# Editing a nanobody against endoribonuclease EndoA

This site on endoribonuclease EndoA, from an unclassified Clostridium, poses a mixed chemical problem. Its strands expose nonpolar side chains, while the neighbouring loops present polar groups and open backbone. A binder has to cover the greasy surface without stranding those polar groups away from water or a hydrogen-bond partner.

Target sequence: MKKEKYEIGDIVFVSKYKYENGEDGNNHLFVIISNDNEYIPIEYFGMIVSSQIKKAKYKSNVKIIKNNENGLHQDSIVKCDYIYKFPSKNIVMKIGRVDIDDYLKFIEIYNKFLEKVNEKITEKINL

Starting nanobody (VHH): EVQLVESGGGLVQPGGSLRLSCAASGRTESIPYAGWFRQAPGKGRELVASINIEGPATYYPDSVEGRFTISRDNAKRMVYLQMNSLRAEDTAVYYCAALTLSPSGEWRLYWGQGTQVTVSS

Predicted structure:
Amino acid sequence: MKKEKYEIGDIVFVSKYKYENGEDGNNHLFVIISNDNEYIPIEYFGMIVSSQIKKAKYKSNVKIIKNNENGLHQDSIVKCDYIYKFPSKNIVMKIGRVDIDDYLKFIEIYNKFLEKVNEKITEKINL
Amino acid sequence: EVQLVESGGGLVQPGGSLRLSCAASGRTESIPYAGWFRQAPGKGRELVASINIEGPATYYPDSVEGRFTISRDNAKRMVYLQMNSLRAEDTAVYYCAALTLSPSGEWRLYWGQGTQVTVSS
Repeated sequence: MKKEKYEIGDIVFVSKYKYENGEDGNNHLFVIISNDNEYIPIEYFGMIVSSQIKKAKYKSNVKIIKNNENGLHQDSIVKCDYIYKFPSKNIVMKIGRVDIDDYLKFIEIYNKFLEKVNEKITEKINL
Repeated sequence: EVQLVESGGGLVQPGGSLRLSCAASGRTESIPYAGWFRQAPGKGRELVASINIEGPATYYPDSVEGRFTISRDNAKRMVYLQMNSLRAEDTAVYYCAALTLSPSGEWRLYWGQGTQVTVSS
């Protein structure tokens, strides 16, 4: 029985789960970006939150500063180049929630990353 | 490796209180977060409280909000769960968990063996 609904911007710890083909996923912190649009979601979509702050130098990574609302133990990055799908049953712990300005920045960076990928594909088609 | 040992469970009447303790030991990397979970017979485990060990941030699901309080004593390497206004539906095995972070950035989750809480007349 599923009793919790997580919201956009929530930072959660997700235990590894098996892909349908039997391969293991990794343990990660995620910021929730969206869900499956069900009344009680069974799947969520999120971006990885990493404590490896040196990776903030990469274009698609966004630095976030720890605070009481997001619950982060240290300043972290959000990897905005990929959105992962995970089952709600694999969410083990809620850490906190990012503010709306951070969420909008993550989406902006993700969309810019997608634009660059599409441009590269278009260039290859024209070759 | 982190080892976690819970204590403080027992039999209590509805409306009563219990305080659970979780002692952490062993060779440890950073432990940024800890939590309390419970599992009733025939049900999956559920989070009942989590805490940022170095800060004040806590989280509680609606089912225990206002009744349960997680706290810590970092000098003693202890995490506590104060449970007030207990109800029959709070009957479960309670587990402490620690979420560790390695220097390489890997998260690991460690569990205690659990302590039984029974709320009954």

All structures and binding outcomes here are computed predictions, not experimental measurements. Numbering is sequential along each chain and follows no antibody scheme.

At the start, the binder's Leu99, Trp107 and Leu109 in CDR3 gather around target Phe13. Its framework residues Phe37 and Leu47 cover target Met93, while CDR1 and CDR2 reach the target loop from Asn68 to His73. Each design is made from the best so far, called the parent, and compared with it.

## Pro56 to His

Pro56 in CDR2 rests against target Asn68. The His variant is predicted to be about as good a binder as the parent, which is kept.

His56 holds that contact and adds a hydrogen bond to Asn68, and binder Glu54 gains a salt bridge with target Lys66. These polar pairings may only repay the cost of displacing water.

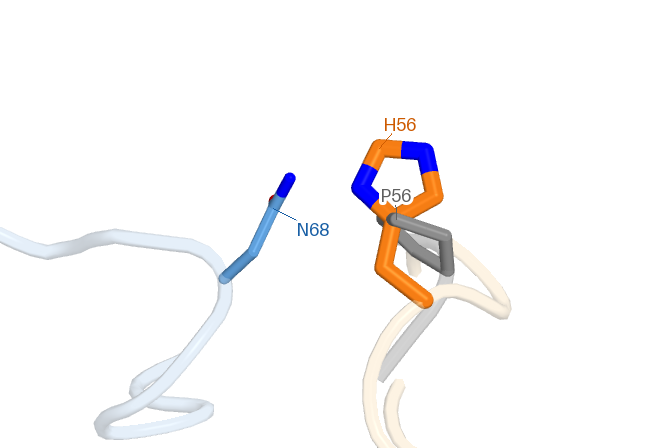
Pro56 to His beside target Asn68, with the old side chain gray, the new one orange and target residues blue. Only one of the repeated predictions is pictured each time, with dashes for its possible hydrogen bonds; the description keeps to bonds found in a majority of the models.

## Thr58 to Ser

Thr58 in CDR2 has no lasting contact with the target. With Ser here, the modelled binder is about as tight as the parent, and the edit is dropped. Ser makes no stable contact either, so the missing methyl group probably matters little.

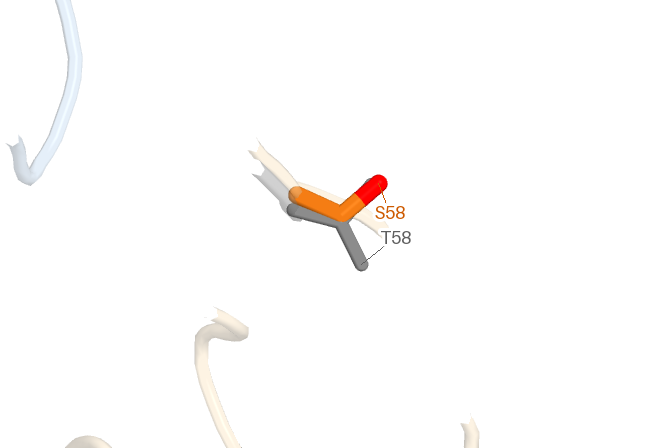
Thr58 to Ser, with no target residue near enough to draw.

## Gly105 to Tyr

Gly105 in CDR3 only grazes target Ser51 and Gln52. For predicted binding, the edit to Tyr is beneficial, and this design becomes the parent.

Tyr105 lies against both residues, and binder Tyr33 gains contact with target Leu72. The ring likely supplies a broad packing surface where glycine has no side chain to offer.

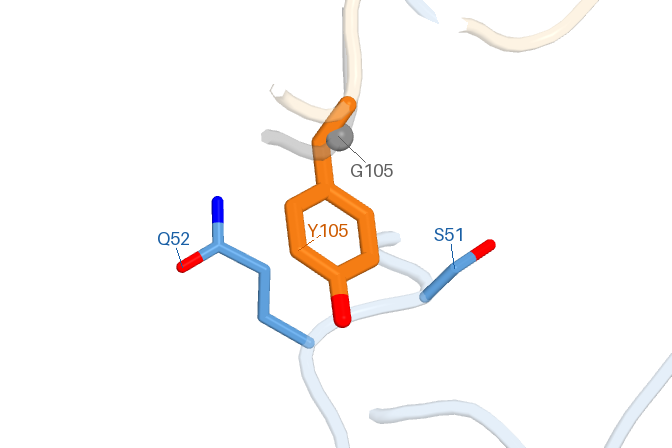
Gly105 to Tyr beside target Ser51 and Gln52.

## Pro32 to Tyr, Gly35 to Asn, Leu99 to Lys, Arg108 to Tyr

Pro32 in CDR1 touches target His73, and Leu99 sits on target Phe13. Gly35 and Arg108 brush target Met93 and Asn27, respectively. Together the edits sharply reduce predicted affinity, and the parent stays.

No reliable bound arrangement emerges. A lysine charge beside Phe13 or crowding at position 35 could be responsible, but neither is tested alone.

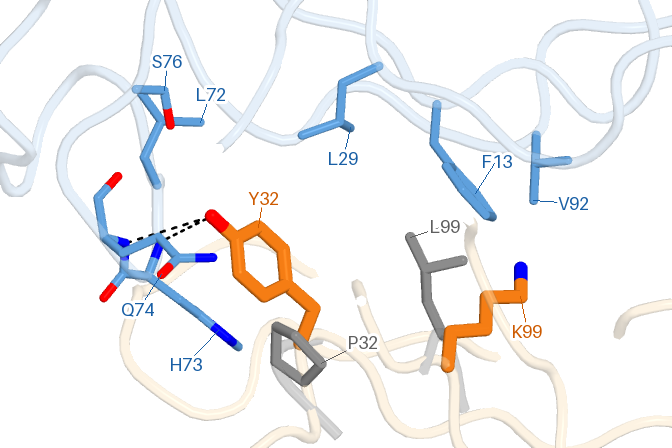
Pro32 to Tyr and Leu99 to Lys, with target residues including Phe13, Leu29 and His73.

## Glu54 to Lys

Glu54 in CDR2 has no persistent target partner in the parent. With Lys, the binder is expected to hold about as tightly, so Glu remains. Lys also finds no partner, which probably explains why reversing the charge has so little effect.

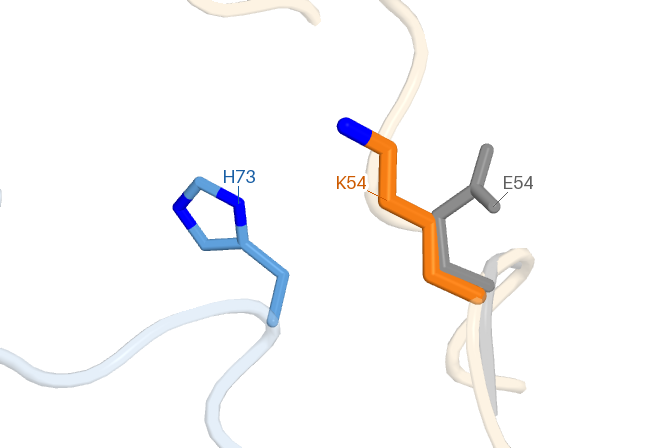
Glu54 to Lys near target His73.

## Gly35 to Tyr, Tyr59 to Phe, Leu101 to Pro, Tyr105 to Phe

Gly35 skims target Met93, while Tyr59 hydrogen-bonds to target Glu4 and leans on Lys94. Leu101 lightly touches target Ser51 and His73, and Tyr105 covers target Ser51 and Gln52. The computed outcome is a large loss of binding, and none of the edits is kept.

The variant cannot be placed on the target with confidence. Plausibly, a ring does not fit at position 35, or proline distorts CDR3.

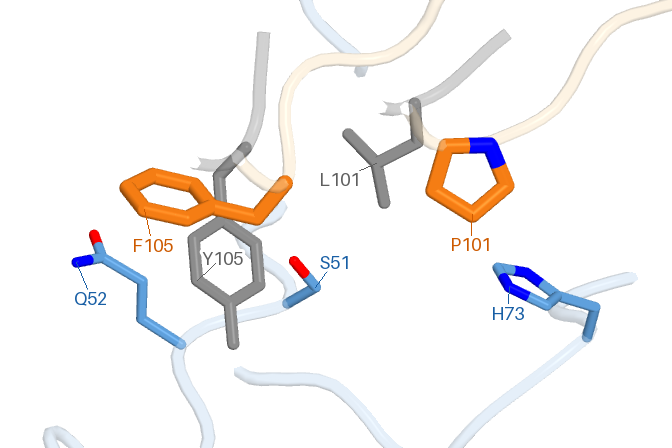
Tyr105 to Phe and Leu101 to Pro, with target Ser51, Gln52 and His73.

## Pro32 to Arg, Tyr33 to Gln, Ala57 to Leu, Leu101 to Gln

Pro32 contacts target His73. Tyr33 hydrogen-bonds to the target backbone at Gly71 and His73 and lies against Leu72, His73 and Ile95. Ala57 meets target Asn68, and Leu101 grazes target Ser51 and His73. The variant is predicted to be a better binder than the parent, and all four edits carry forward.

Arg32 stays on His73. Gln33 lies against target Met93 and Ile95 and bonds to the backbone of Lys94. Leu57 reaches target Glu69, and Gln101 hydrogen-bonds to Ser51. Binder Asn52 trades its bond to the Gly71 backbone for one to that of Ile95, while binder Leu47 leaves Met93 and binder Ser50 loses its bond to Lys94.

Glutamine can pack with its methylene groups and bond with its amide, which may suit this mixed surface. The gain cannot be assigned to any single edit.

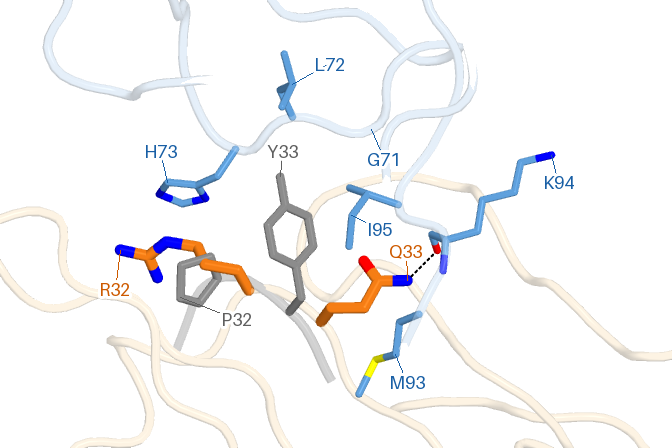
Tyr33 to Gln and Pro32 to Arg, with target Gly71 through His73 and Met93 through Ile95.

## Asn52 to Arg, Ala97 to Thr, Leu99 to Ile, Tyr105 to Met

Asn52 bonds to the backbone of target Ile95, and Ala97 just reaches target Met93. Leu99 contacts target Phe13, and Tyr105 covers target Ser51 and Gln52. The resulting binder is modelled as far looser than the parent and is set aside.

Arg52 bonds to the target backbone at Asn68, Glu69 and Ile95 and touches Gly71. Thr97 remains marginal, Ile99 adds Met93, and Met105 exchanges Gln52 for target Gln74. However, binder Phe37, Pro56 and Leu57 lose their respective contacts with Met93, Asn68 and Glu69. The long arginine may win its bonds by displacing useful CDR2 packing, though the other edits could contribute.

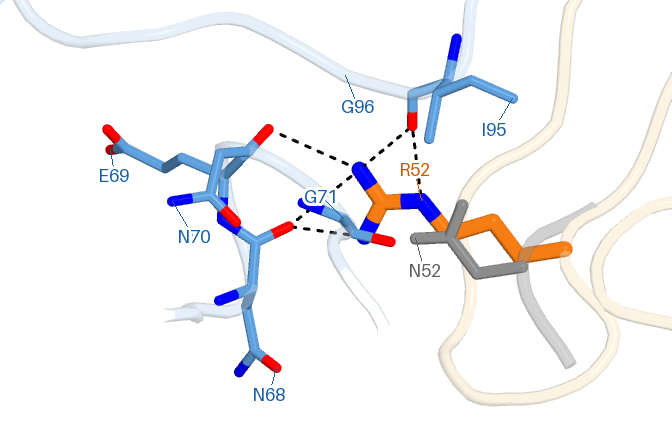
Asn52 to Arg, with target residues including Asn68, Glu69, Gly71 and Ile95.

## Gln33 to Tyr, Glu54 to Lys, Leu99 to Val, Gln101 to Leu

Gln33 engages the target strand from Met93 to Ile95, and Glu54 now touches target His73. Leu99 sits on target Phe13, and Gln101 bonds to target Ser51. The combination is roughly neutral for predicted affinity, so the parent stands.

Tyr33 bonds to the backbone of target Gly71 and contacts His73 and Ile95. Lys54 keeps His73, Val99 adds Met93, and Leu101 loses the Ser51 bond. Elsewhere in the binder, Asn52 switches back to Gly71, Leu47 regains Met93, and the Arg32 backbone bonds to His73. This partial return to the earlier arrangement may offset what the glutamines provide.

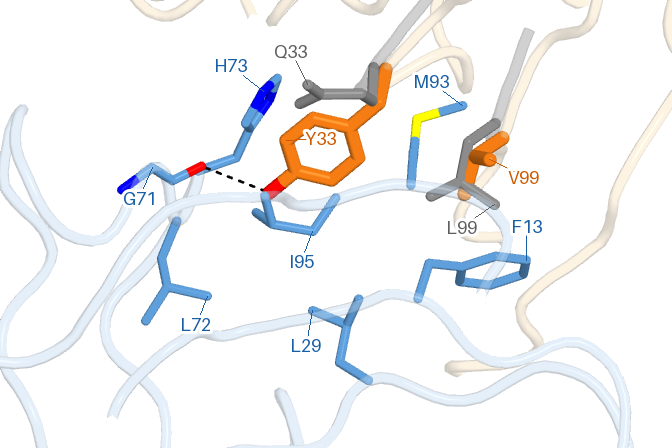
Gln33 to Tyr and Leu99 to Val, with target residues including Phe13, Gly71, His73 and Met93.

## Gly35 to Ala, Asn52 to Tyr, Leu57 to Ile, Tyr105 to Asn

Gly35 brushes target Met93, and Asn52 bonds to the backbone of target Ile95. Leu57 rests on target Glu69, and Tyr105 on target Ser51 and Gln52. With these edits, the binder is predicted to bind much less tightly, and the parent is retained.

There is no trustworthy complex from which to read contacts. Added bulk at 35 or 52 and loss of the ring at 105 are all possible causes.

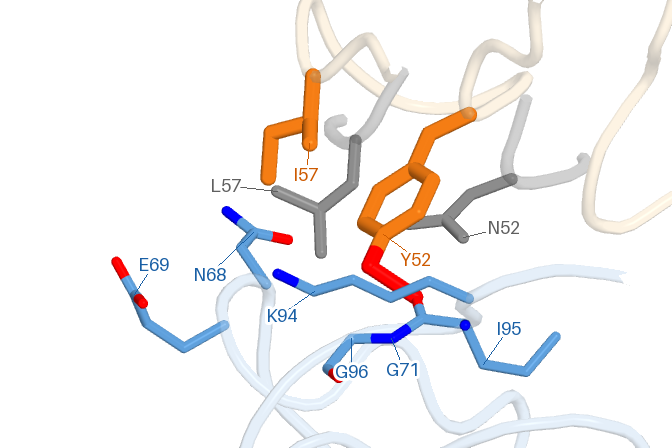
Asn52 to Tyr and Leu57 to Ile, with target residues including Asn68, Glu69 and Ile95.

## Glu54 to Ser, Tyr59 to His, Ala97 to Asn, Tyr105 to Phe

Glu54 touches target His73, and Tyr59 lies along target Lys94. Ala97 grazes target Met93, and Tyr105 covers target Ser51 and Gln52. The predicted outcome is a loss of binding, so the edits are dropped.

Ser54 hydrogen-bonds to His73, and His59 keeps its packing while bonding to the target backbone at Lys94 and Ile95. Asn97 skims target Val92 and Met93, and Phe105 keeps both partners. Binder Leu57 and Leu99 add target Asn68 and Met93, respectively. These contacts do not explain the loss, although a polar amide at 97 may be costly in nonpolar surroundings.

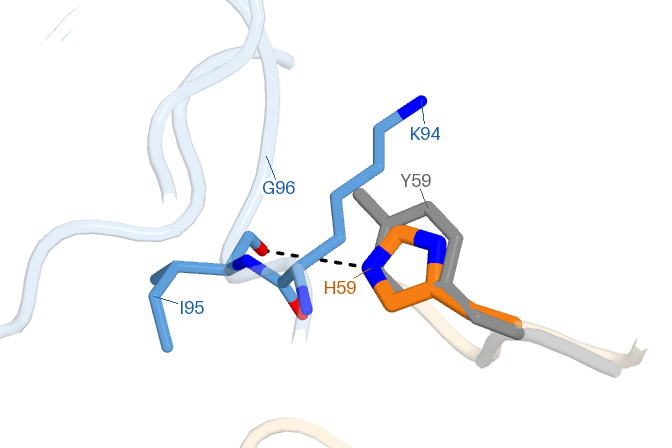
Tyr59 to His beside target Lys94, Ile95 and Gly96.

## Tyr105 to Phe

Tyr105 lies against target Ser51 and Gln52. The Phe variant is computed to be about as good a binder as the parent, which keeps Tyr. Phe touches the same residues, suggesting that the ring does the work and the hydroxyl is dispensable.

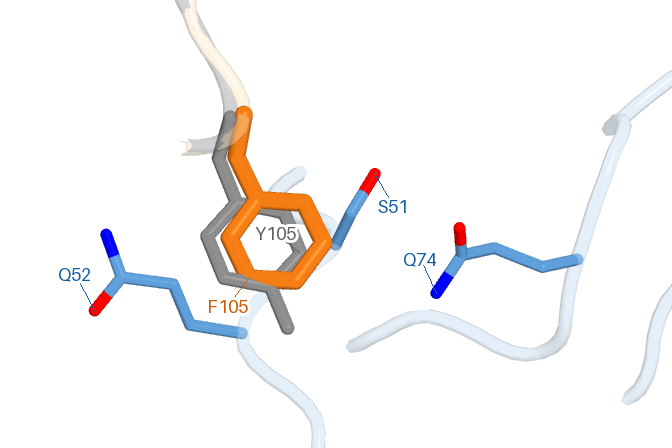
Tyr105 to Phe beside target Ser51, Gln52 and Gln74.

## Gln101 to Thr

Gln101 hydrogen-bonds to target Ser51. With Thr, the modelled binder is far looser than the parent, and Gln stays.

Thr101 loses the bond and only brushes target His73, probably because it is too short to reach Ser51. Leu also lacks that bond yet is tolerated alongside Tyr33 and other edits. The bond's value may therefore depend on context, or threonine's branching near the backbone may disturb CDR3.

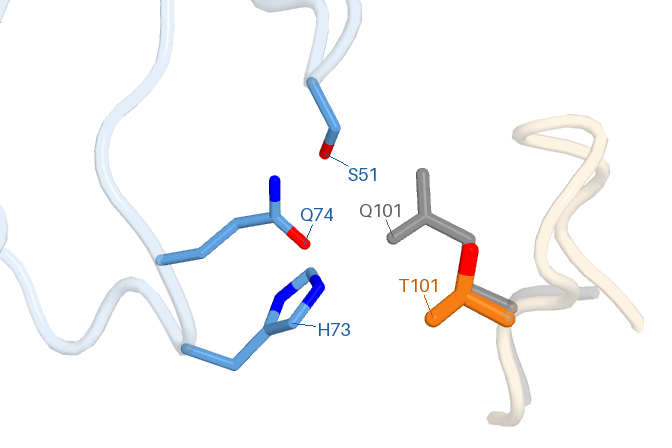
Gln101 to Thr, with target Ser51, His73 and Gln74.

## Gln33 to Trp, Pro56 to Tyr, Tyr59 to Ser, Gln101 to Ser

Gln33 contacts target Met93 and Ile95 and bonds to the Lys94 backbone. Pro56 meets target Asn68, Tyr59 leans on Lys94, and Gln101 bonds to target Ser51. For predicted binding, this set is very harmful, and it is discarded.

The binder's placement is too uncertain to assign contacts. Shortening residue 101 echoes the Thr result, but bulky rings at 33 and 56 or the lost ring at 59 could also matter.

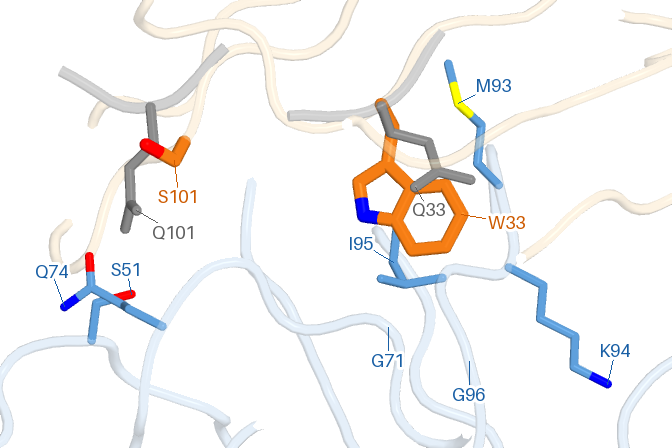
Gln33 to Trp and Gln101 to Ser, laid onto the parent's pose, with target residues including Ser51, Met93, Lys94 and Ile95.

## Leu99 to Val

Leu99 rests on target Phe13. The edit to Val is about neutral for predicted affinity and is not carried forward. Val keeps Phe13 and also touches target Met93, so a smaller nonpolar side chain seems sufficient.

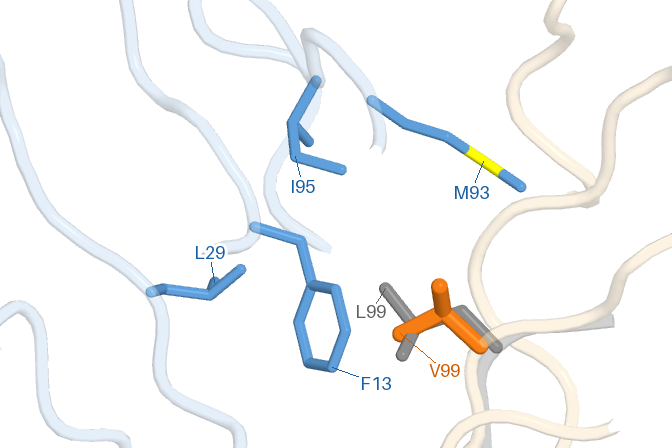
Leu99 to Val, with target Phe13, Leu29, Met93 and Ile95.

## The final design

The best design overall combines Pro32 to Arg, Tyr33 to Gln, Ala57 to Leu, Leu101 to Gln and Gly105 to Tyr. It is predicted to bind far better than the start, with a confidently modelled interface.

Final sequence: EVQLVESGGGLVQPGGSLRLSCAASGRTESIRQAGWFRQAPGKGRELVASINIEGPLTYYPDSVEGRFTISRDNAKRMVYLQMNSLRAEDTAVYYCAALTQSPSYEWRLYWGQGTQVTVSS

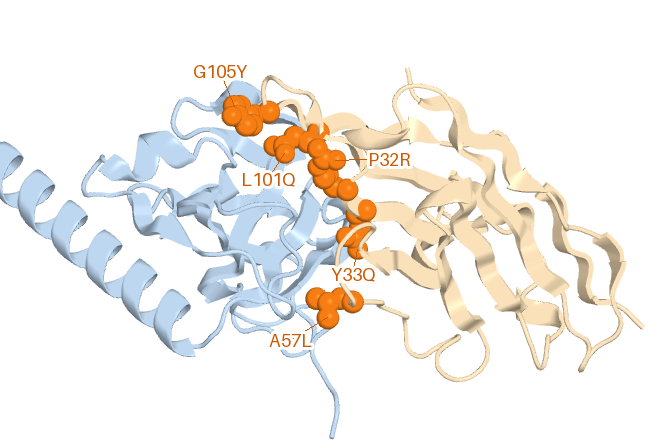
The final complex, with the target pale blue, the binder pale orange and side chains that differ from the start as orange spheres.

## What this target wants from a binder

The predictions favor a nonpolar core, with binder Leu99, Trp107 and Leu109 around target Phe13, and binder Phe37 on target Val92 and Met93. Of these positions only 99 is varied, and Val serves about as well as Leu.

Around that core, they favor an aromatic ring at binder position 105 against target Ser51 and Gln52, and Gln at 101 to reach Ser51. Binder Gln33 and Asn52 pair their amides with the target backbone at Lys94 and Ile95, although a combination including Tyr33 and Leu101 fares similarly. Binder Arg32 and Leu57 cover target His73 and Glu69, with their separate contributions unknown.

The clearest edit to avoid is Gln101 to Thr. Designs that enlarge binder Gly35, Asn52 or Ala97, or put a charge at 99, also fare worse, though always alongside other edits. Extra hydrogen bonds alone do not ensure better predicted binding, so the predictions favor adding them only where the surrounding packing survives.